Sequence changes in a minibinder against a DUF962 protein

The starting design is an 89-residue minibinder with three helices at the interface, and its target is a DUF962 domain-containing protein from Pseudomonadota. All structures and outcomes here are inferred from computed predictions, not measured.

Target: MTDPPKAFSTFYRDAFLPEHQQPLNVALHIFGTLAGLAWIAATLAAPGFWKLAVVLFPVIHGAPGLIGHRLVERSDAVGDARWRRRDYPAWLFILANHRLTAERLVIAPVAALARGLRIAG

Starting design: GLFKRFFKFVVDLFKYLYKKYGGEPTITILQMVAIVLEAIKLFKDFLKKYAKETGDPDDPDVQIALDYLDDLEEGFKALKKELEKYASQ

Structure prediction before any mutation:
């Protein structure tokens, strides 16, 4: 664990997930991710000068997770990237946050549903 | 307080951007990325000014927000570079 992981899945499991254990903190990250993505999509679809609303993306996307780390899952775990930034590129934390959302909202529920239906492959 | 200052900052930001881009009939994706990058710089300046005027310049809440904005800026700069590779005359 002294060297940075070489694969994204190892980074996600060993560096990212340990700081995202509290359910409310995870929910706040999921909300920020979904709200941020929806905001991007809305501004891409918006006519003319309404696209300027895209400037709110950093607040909508980032504030919920920062609040989660500050108020719910220890303030010394400050921001997903702050301490870990020196060991990893910042885009890994962004990608991992989106992976967390996909895993909690789609991958795990689909797997559970498939088990419940006994899908004969 | 902070919310009143932030609201005023956001209103002023939209006024500034509207003055700069509001006369254009379309705003391209490359322009949207550039606008976000400009906005990130202005959000960082706002946070630094707030910390200096009303609190500790090393306020940990402000430093966390600045670290996040730095990470986001790096990501949008990388996105801009990728989009510029595919933008040709």
């Amino acid at each position: 664990m002294t060297d940075p992981p070489k694969a994204f899945s190892t980074f996600y499991r060993d560096a990212f997930l340990p700081e995202h254990q509290q359910p409310l903190n995870v929910a706040l990250h999921i909300f920020g991710t979904l709200a941020g993505l929806a905001w991007i999509a809305a501004t891409l679809a918006a006519p003319g000068f309404w696209k300027l609303a895209v400037v709110l993306f950093p607040v909508i996307h980032g504030a919920p997770g920062l609040i989660g780390h500050r108020l719910v899952e220890r303030s010394d775990a400050v921001g997903d990237a702050r301490w870990r930034r020196r060991d990893y590129p910042a885009w890994l934390f962004i990608l991992a946050n989106h992976r967390l959302t996909a895993e909690r909202l789609v991958i795990a529920p689909v797997a559970a549903l498939a088990r419940g239906l006994r899908i004969a492959g | 307080g902070l919310f009143k200052r932030f609201f005023k900052f956001v209103v002023d930001l939209f006024k500034y951007l509207y003055k700069k881009y509001g006369g254009e009939p379309t705003i391209t994706i490359l322009q949207m990325v550039a606008i976000v990058l400009e906005a990130i710089k202005l959000f960082k300046d706002f946070l630094k000014k707030y910390a200096k005027e009303t609190g500790d310049p090393d306020d940990p809440d402000v430093q966390i927000a600045l670290d996040y904005l730095d990470d986001l800026e790096e990501g949008f700069k990388a996105l801009k570079k990728e989009l510029e590779k595919y933008a040709s005359q």

Binder helices 1 and 2 cover a largely hydrophobic stretch of the target from Thr43 to Val59. Helix 3 lies against target Phe57, Pro58, His61, Gly62 and Leu66, and forms salt bridges with target Arg70 and Arg85. Each mutant is made from the parent sequence, the best design so far, and compared with it. Changes are always in the binder, and target residues are marked as such.

Mutant 1. Leu17Met/Ile64Leu/Asp67His. Leu17 in helix 1 packs against target Leu52 and Val55, while in helix 3 Ile64 grazes target Leu66 and Asp67 grazes target Arg82 and Arg85. The mutant scores far below the parent. The model cannot place it reliably, so there are no new contacts to explain the loss or assign it to one change.

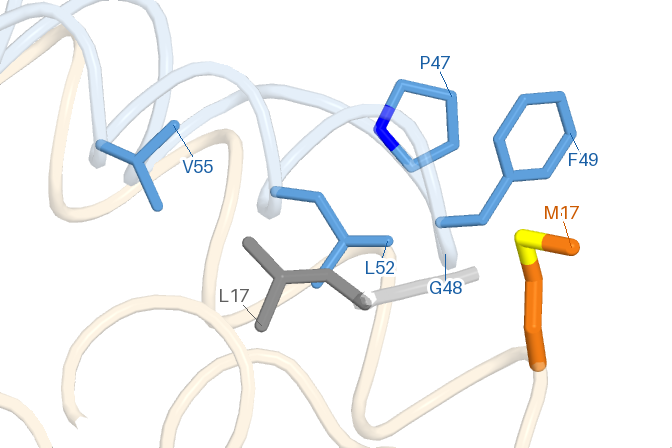
Leu17Met, laid onto the parent's pose near target Leu52 and Val55, with the old side chain gray, the new one orange and target residues blue. The close-ups each come from a single predicted structure, whose polar contacts are dashed; the text follows the consensus of the predictions, so the two can differ.

Mutant 2. Met32Gln/Leu72Glu/Gly75Ile. Met32 in helix 2 lies against target Thr43, Leu44, Lys51 and Val54. In helix 3, Leu72 rests on target Phe57 and Pro58, and Gly75 has no stable partner. The modelled interaction gets stronger, and this becomes the parent sequence. Gln32 hydrogen-bonds to the backbone of target Thr43 and Lys51, Glu72 hydrogen-bonds to target His61, and Ile75 brushes target Ile94. The new polar pairings may help, though this mutant cannot separate the three changes.

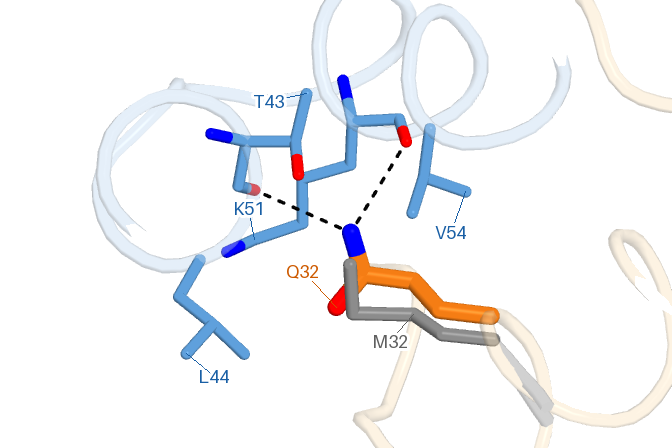
Met32Gln with target Thr43, Leu44, Lys51 and Val54.

Mutant 3. Phe43Tyr adds a hydroxyl to a helix 2 ring that sits on target Val59. The prediction is essentially unchanged, and the parent stays. Tyr43 packs against target Pro58 and Val59 and hydrogen-bonds to the backbone of target Val55. The bond may only repay the cost of taking the hydroxyl out of water.

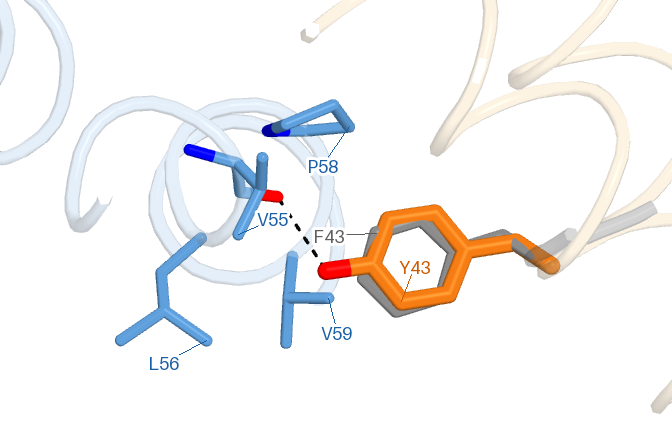
Phe43Tyr with target Val55, Pro58 and Val59.

Mutant 4. Ile64Phe/Glu72Asn/Glu74Phe. In helix 3, Ile64 skims target Leu66, Glu72 bonds to target His61, and Glu74 lies against target Ala90. The result is a predicted loss. Phe64 packs against target Leu66, Arg85 and Phe93, but Asn72 loses the histidine bond and Phe74 finds no lasting contact. The salt bridge from binder Asp71 to target Arg85 also goes. The added packing apparently fails to offset the disturbance along this helix.

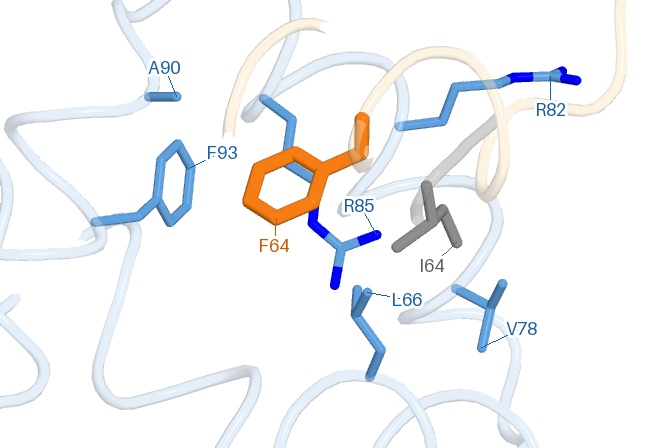
Ile64Phe with target Leu66, Arg85 and Phe93.

Mutant 5. Phe43Ile swaps the ring on target Val59 for a branched aliphatic side chain. The mutant is predicted to bind more weakly. Ile43 only grazes target Pro58 and Val59. Since tyrosine is tolerated here, the position seems to need the reach of an aromatic ring.

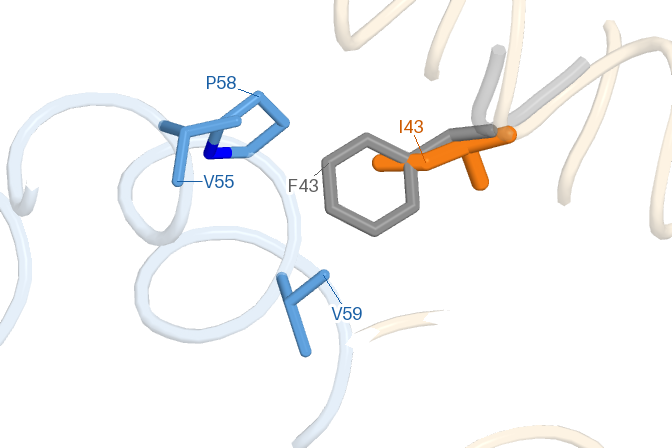
Phe43Ile with target Pro58 and Val59.

Mutant 6. Tyr68Phe/Glu72Leu/Ile75Gly. Tyr68 in helix 3 hydrogen-bonds to target His61 and the backbone of target Pro58 and Gly62. Glu72 bonds to the same histidine, and Ile75 brushes target Ile94. By the model, this mutant is much less likely to bind, and no dependable pose emerges. The starting design docks with Leu72 and Gly75, so suspicion falls on the missing tyrosine hydroxyl, although that change is not tested alone.

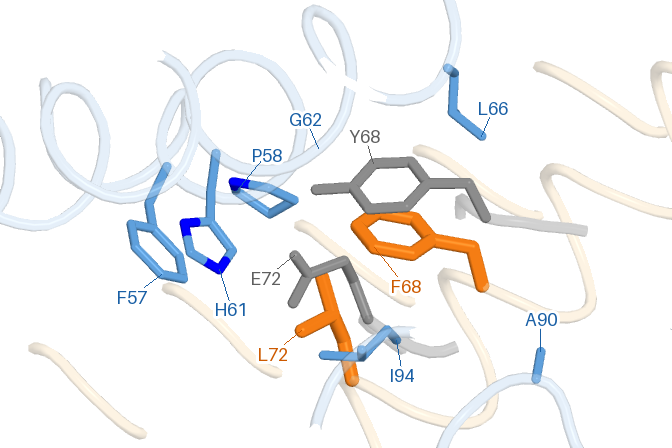
Tyr68Phe and Glu72Leu with target Pro58, His61 and Gly62.

Mutant 7. Ala39Ile enlarges a helix 2 residue whose methyl group meets target Val55. A large predicted loss follows, and the complex has no well-defined arrangement. Helix 2 probably runs too close to the target here to accommodate a bulkier side chain.

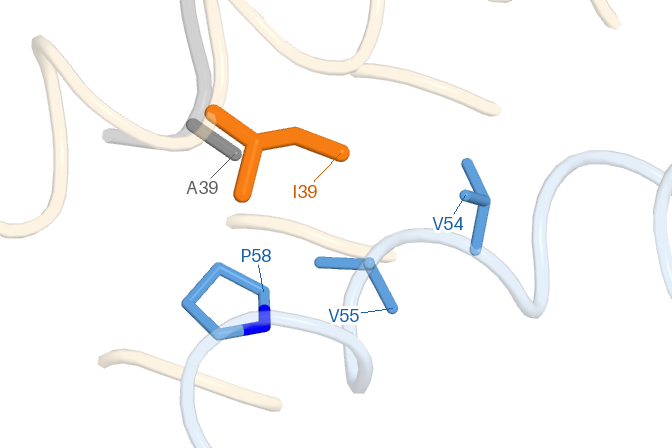
Ala39Ile with target Val54, Val55 and Pro58.

Mutant 8. Gln32Met restores the starting residue where glutamine bonds to the backbone of target Thr43 and Lys51. It scores level with the parent, which is kept. Met32 again packs against target Thr43, Leu44, Lys51 and Val54, so hydrophobic contact seems to serve as well as the hydrogen bonds. The gain in mutant 2 therefore probably comes from Glu72, Ile75 or both.

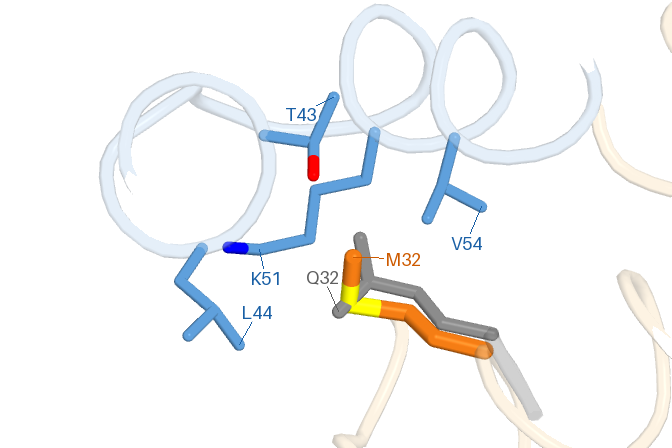
Gln32Met with target Thr43, Leu44, Lys51 and Val54.

Mutant 9. Asp61Phe replaces the helix 3 carboxylate that forms a salt bridge with target Arg70. The modelled interaction holds steady, and the change is not kept. Phe61 lies against target Leu66 and Arg70, and binder Ile64 settles onto that leucine too. Either this packing compensates or the salt bridge contributes little.

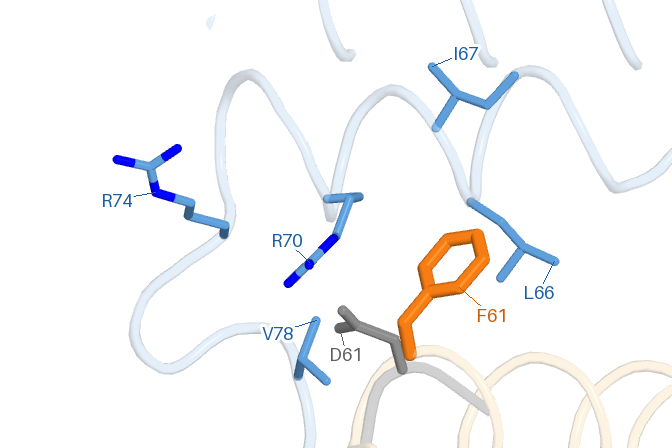
Asp61Phe with target Leu66 and Arg70.

Mutant 10. Glu72Asp shortens the side chain bonded to target His61 by one methylene. The modelled interaction gets weaker. Asp72 keeps the bond and touches target Phe57, but binder Tyr68 loses its bonds to target His61 and the Pro58 backbone. The shorter acid may reach its partner only by shifting helix 3 at the tyrosine's expense.

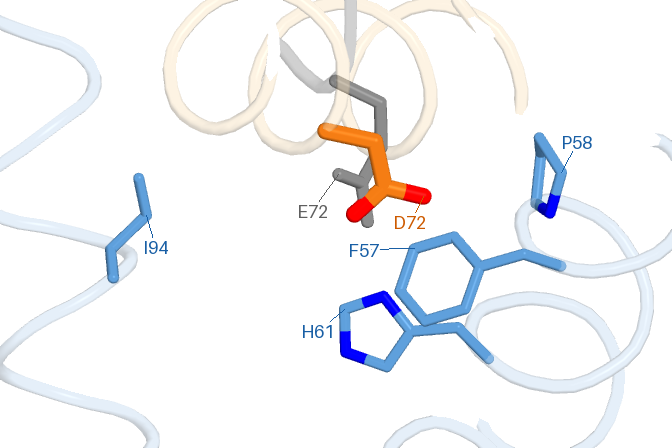
Glu72Asp with target Phe57, Pro58 and His61.

Mutant 11. Ile27Leu/Val36Pro/Pro60Tyr. Ile27, in a loop, rests on target Lys51 and Leu52, Val36 in helix 2 meets target Val54, and Pro60 in helix 3 has no regular partner. This combination scores below the parent. Tyr60 gains a hydrogen bond to target Ser75, but Leu27 keeps only the lysine contact and binder Gln32 loses its backbone bonds. Pro36 still meets the valine, yet a proline could distort helix 2.

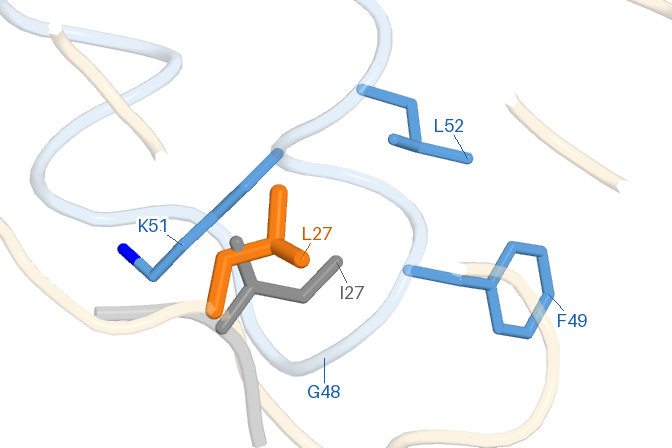
Ile27Leu with target Lys51 and Leu52.

Mutant 12. Pro60Lys/Ile64Met/Ala65Phe. In helix 3, Pro60 makes no consistent target contact, while Ile64 and Ala65 lightly touch target Leu66. There is no clear predicted gain or loss, so the parent stands. Lys60 stays unpaired, and Met64 and Phe65 both pack against the leucine. Binder Asp67 and Asp71 lose packing contacts, which may cancel any benefit.

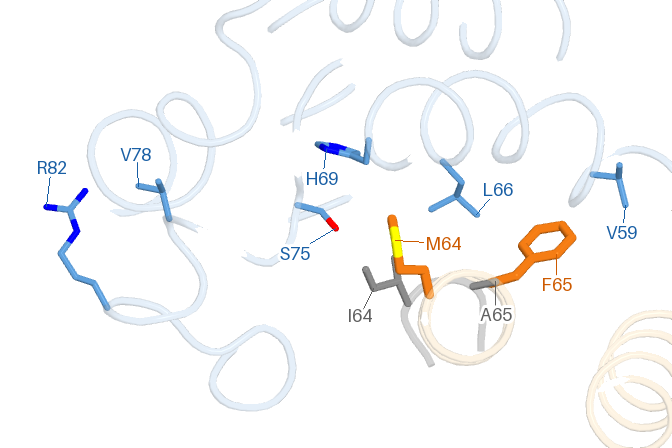
Ile64Met and Ala65Phe with target Val59, Leu66 and Val78.

Mutant 13. Leu2Asn puts a polar residue at the start of helix 1, where leucine has no steady hold on the target. The prediction hardly moves, and the parent is retained. Asn2 finds no partner either, as expected for a position outside the interface.

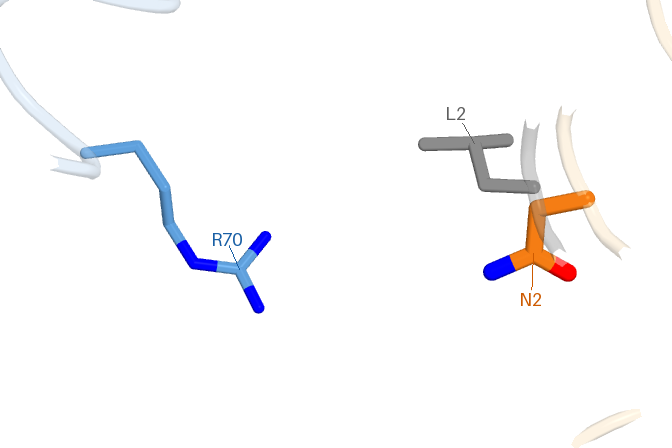
Leu2Asn with target Arg70.

Mutant 14. Phe14Trp/Asp67Glu/Leu69Phe. Phe14 in helix 1 covers target Ala53, Val55 and Leu56. In helix 3, Asp67 lies against target Arg85 and Leu69 skims target Pro58. The mutant is about as likely to bind as the parent, by the model, and is set aside. Trp14 shifts onto target Phe49, Trp50, Leu52 and Ala53, Glu67 keeps the arginine contact, and Phe69 packs against target Pro58 and Val59. The larger rings seem to fit without adding a net advantage.

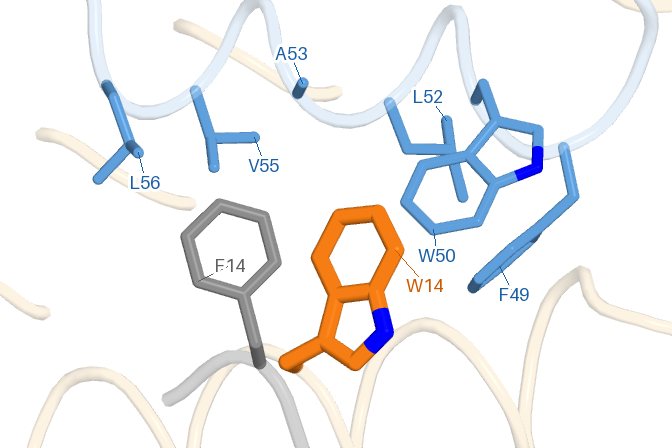
Phe14Trp with target Phe49, Trp50, Leu52 and Ala53.

Mutant 15. Leu13His alters a helix 1 residue that packs against target Val55. Predicted binding weakens. His13 makes only glancing contact with the valine, and a polar imidazole is probably a poor match for this hydrophobic surface.

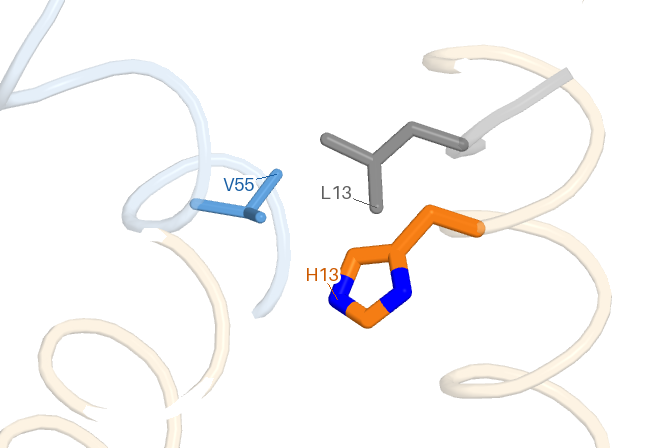
Leu13His with target Val55.

Mutant 16. Asp71Gly removes a helix 3 side chain that forms a salt bridge with target Arg85 and touches target Ala90 and Ile94. The mutant is predicted to bind more tightly and becomes the parent sequence. Gly71 just brushes target Ala90, Trp91 and Ile94, while binder Glu72 now packs against that isoleucine and Glu74 against the tryptophan. Clearing a charged group from this nonpolar patch may let the helix sit closer, outweighing the lost salt bridge.

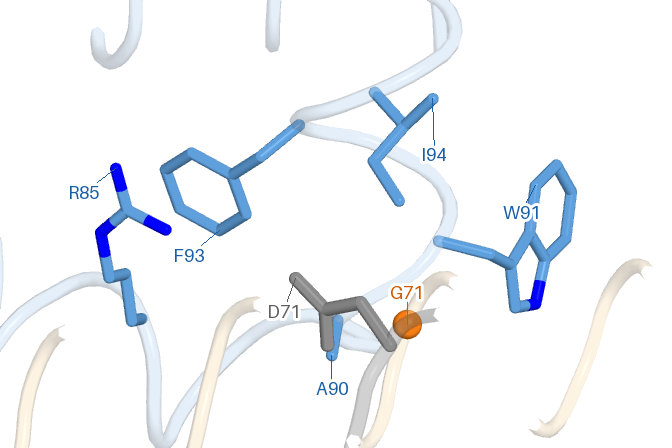
Asp71Gly with target Arg85, Ala90, Trp91 and Ile94.

Mutant 17. Ile29Pro/Lys41Glu/Ile64Ala. In helix 2, Ile29 meets target Leu44 and Lys41 has no stable target contact. Ile64 in helix 3 now rests on target Val78. The mutant scores on a par with the parent and is not carried forward. Pro29 keeps the leucine contact, Glu41 remains unpaired, and Ala64 grazes target Leu66 and Arg85. Proline is often tolerated near the start of a helix, and bulk at position 64 appears dispensable.

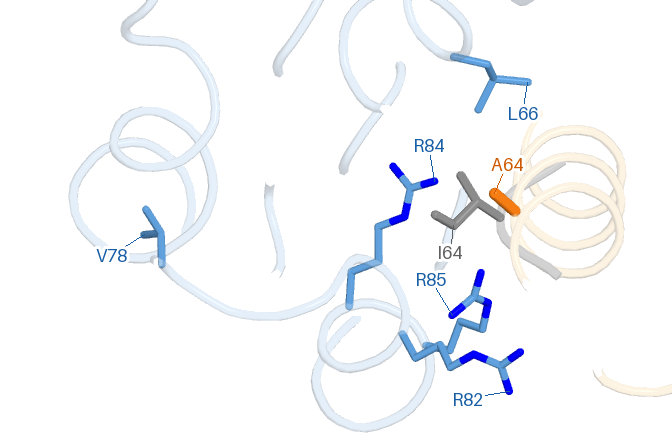
Ile64Ala with target Leu66, Val78 and Arg85.

Mutant 18. Val36Phe/Leu69Phe/Glu72Gln. Val36 packs against target Val54, Leu69 brushes target Pro58, and Glu72 bonds to target His61 while touching target Ile94. By the model, binding becomes less likely. Phe36 spreads over target Val54, Phe57 and Pro58, and Phe69 packs against the proline, but Gln72 makes no bond to the histidine. Phe69 is tolerated in mutant 14, so the lost bond or crowding at position 36 is the likelier cause.

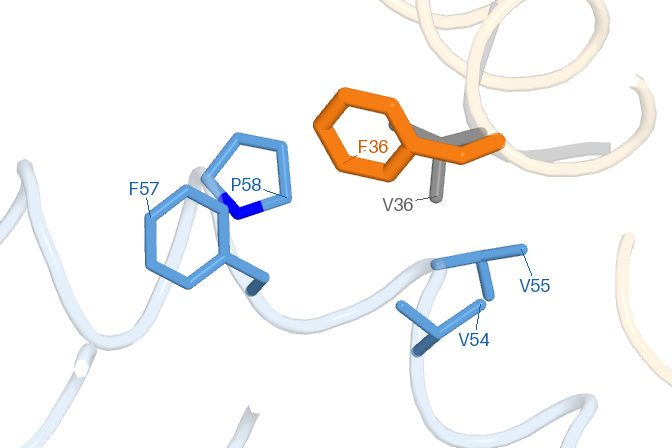
Val36Phe with target Val54, Phe57 and Pro58.

Mutant 19. Phe6Ile/Ala39Met/Leu69Tyr. Phe6 in helix 1 sits on target Val59, Ala39 meets target Val55, and Leu69 skims target Pro58. The model predicts a loss. Met39 packs against target Val55 and Pro58, and Tyr69 bonds to that proline's backbone, a bond binder Tyr68 loses. Neither Ile6 nor binder Phe43 holds target Val59. Bulk at position 39 may again be pushing the surfaces apart, though any of the changes could contribute.

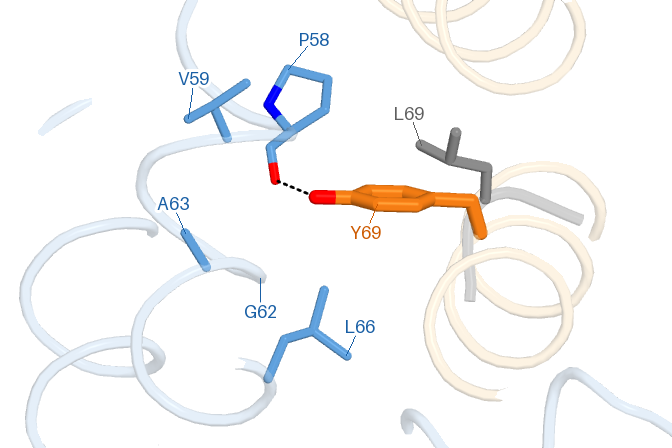
Leu69Tyr with target Pro58, Val59 and Gly62.

The best design is mutant 16, which carries Met32Gln/Asp71Gly/Leu72Glu/Gly75Ile. It scores far above the starting design, and its interface is predicted with confidence.

Final design: GLFKRFFKFVVDLFKYLYKKYGGEPTITILQQVAIVLEAIKLFKDFLKKYAKETGDPDDPDVQIALDYLDGEEEIFKALKKELEKYASQ

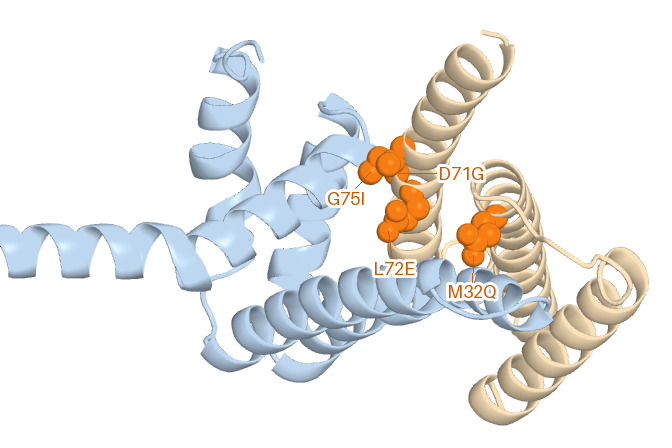
The final complex, with the target pale blue, the binder pale orange and the side chains that differ from the start as orange spheres.

The predictions favor hydrophobic cover for target Leu52 through Val59, supplied by binder Phe6, Leu13, Phe14 and Leu17 and by helix 2. The clearest preferences there are leucine over histidine at 13, a small alanine at 39 and an aromatic ring at 43. Position 32 takes glutamine or methionine.

On helix 3, the model favors Tyr68 and Glu72 as hydrogen-bond partners for target His61, with the tyrosine also reaching the target backbone, although the evidence for Tyr68 is indirect. Near target Trp91 and Ile94 it prefers glycine to aspartate at 71, with Ile75 providing hydrophobic contact. The salt bridges to target Arg70 and Arg85 appear dispensable, and extra packing on target Leu66 brings no predicted gain.

By these predictions, a binder should avoid bulk at 39, a shorter acid at 72 and changes that break Tyr68's hydrogen bonds. Proline within helix 2 at position 36 and amides at 72 are also suspect, though they appear only alongside other changes.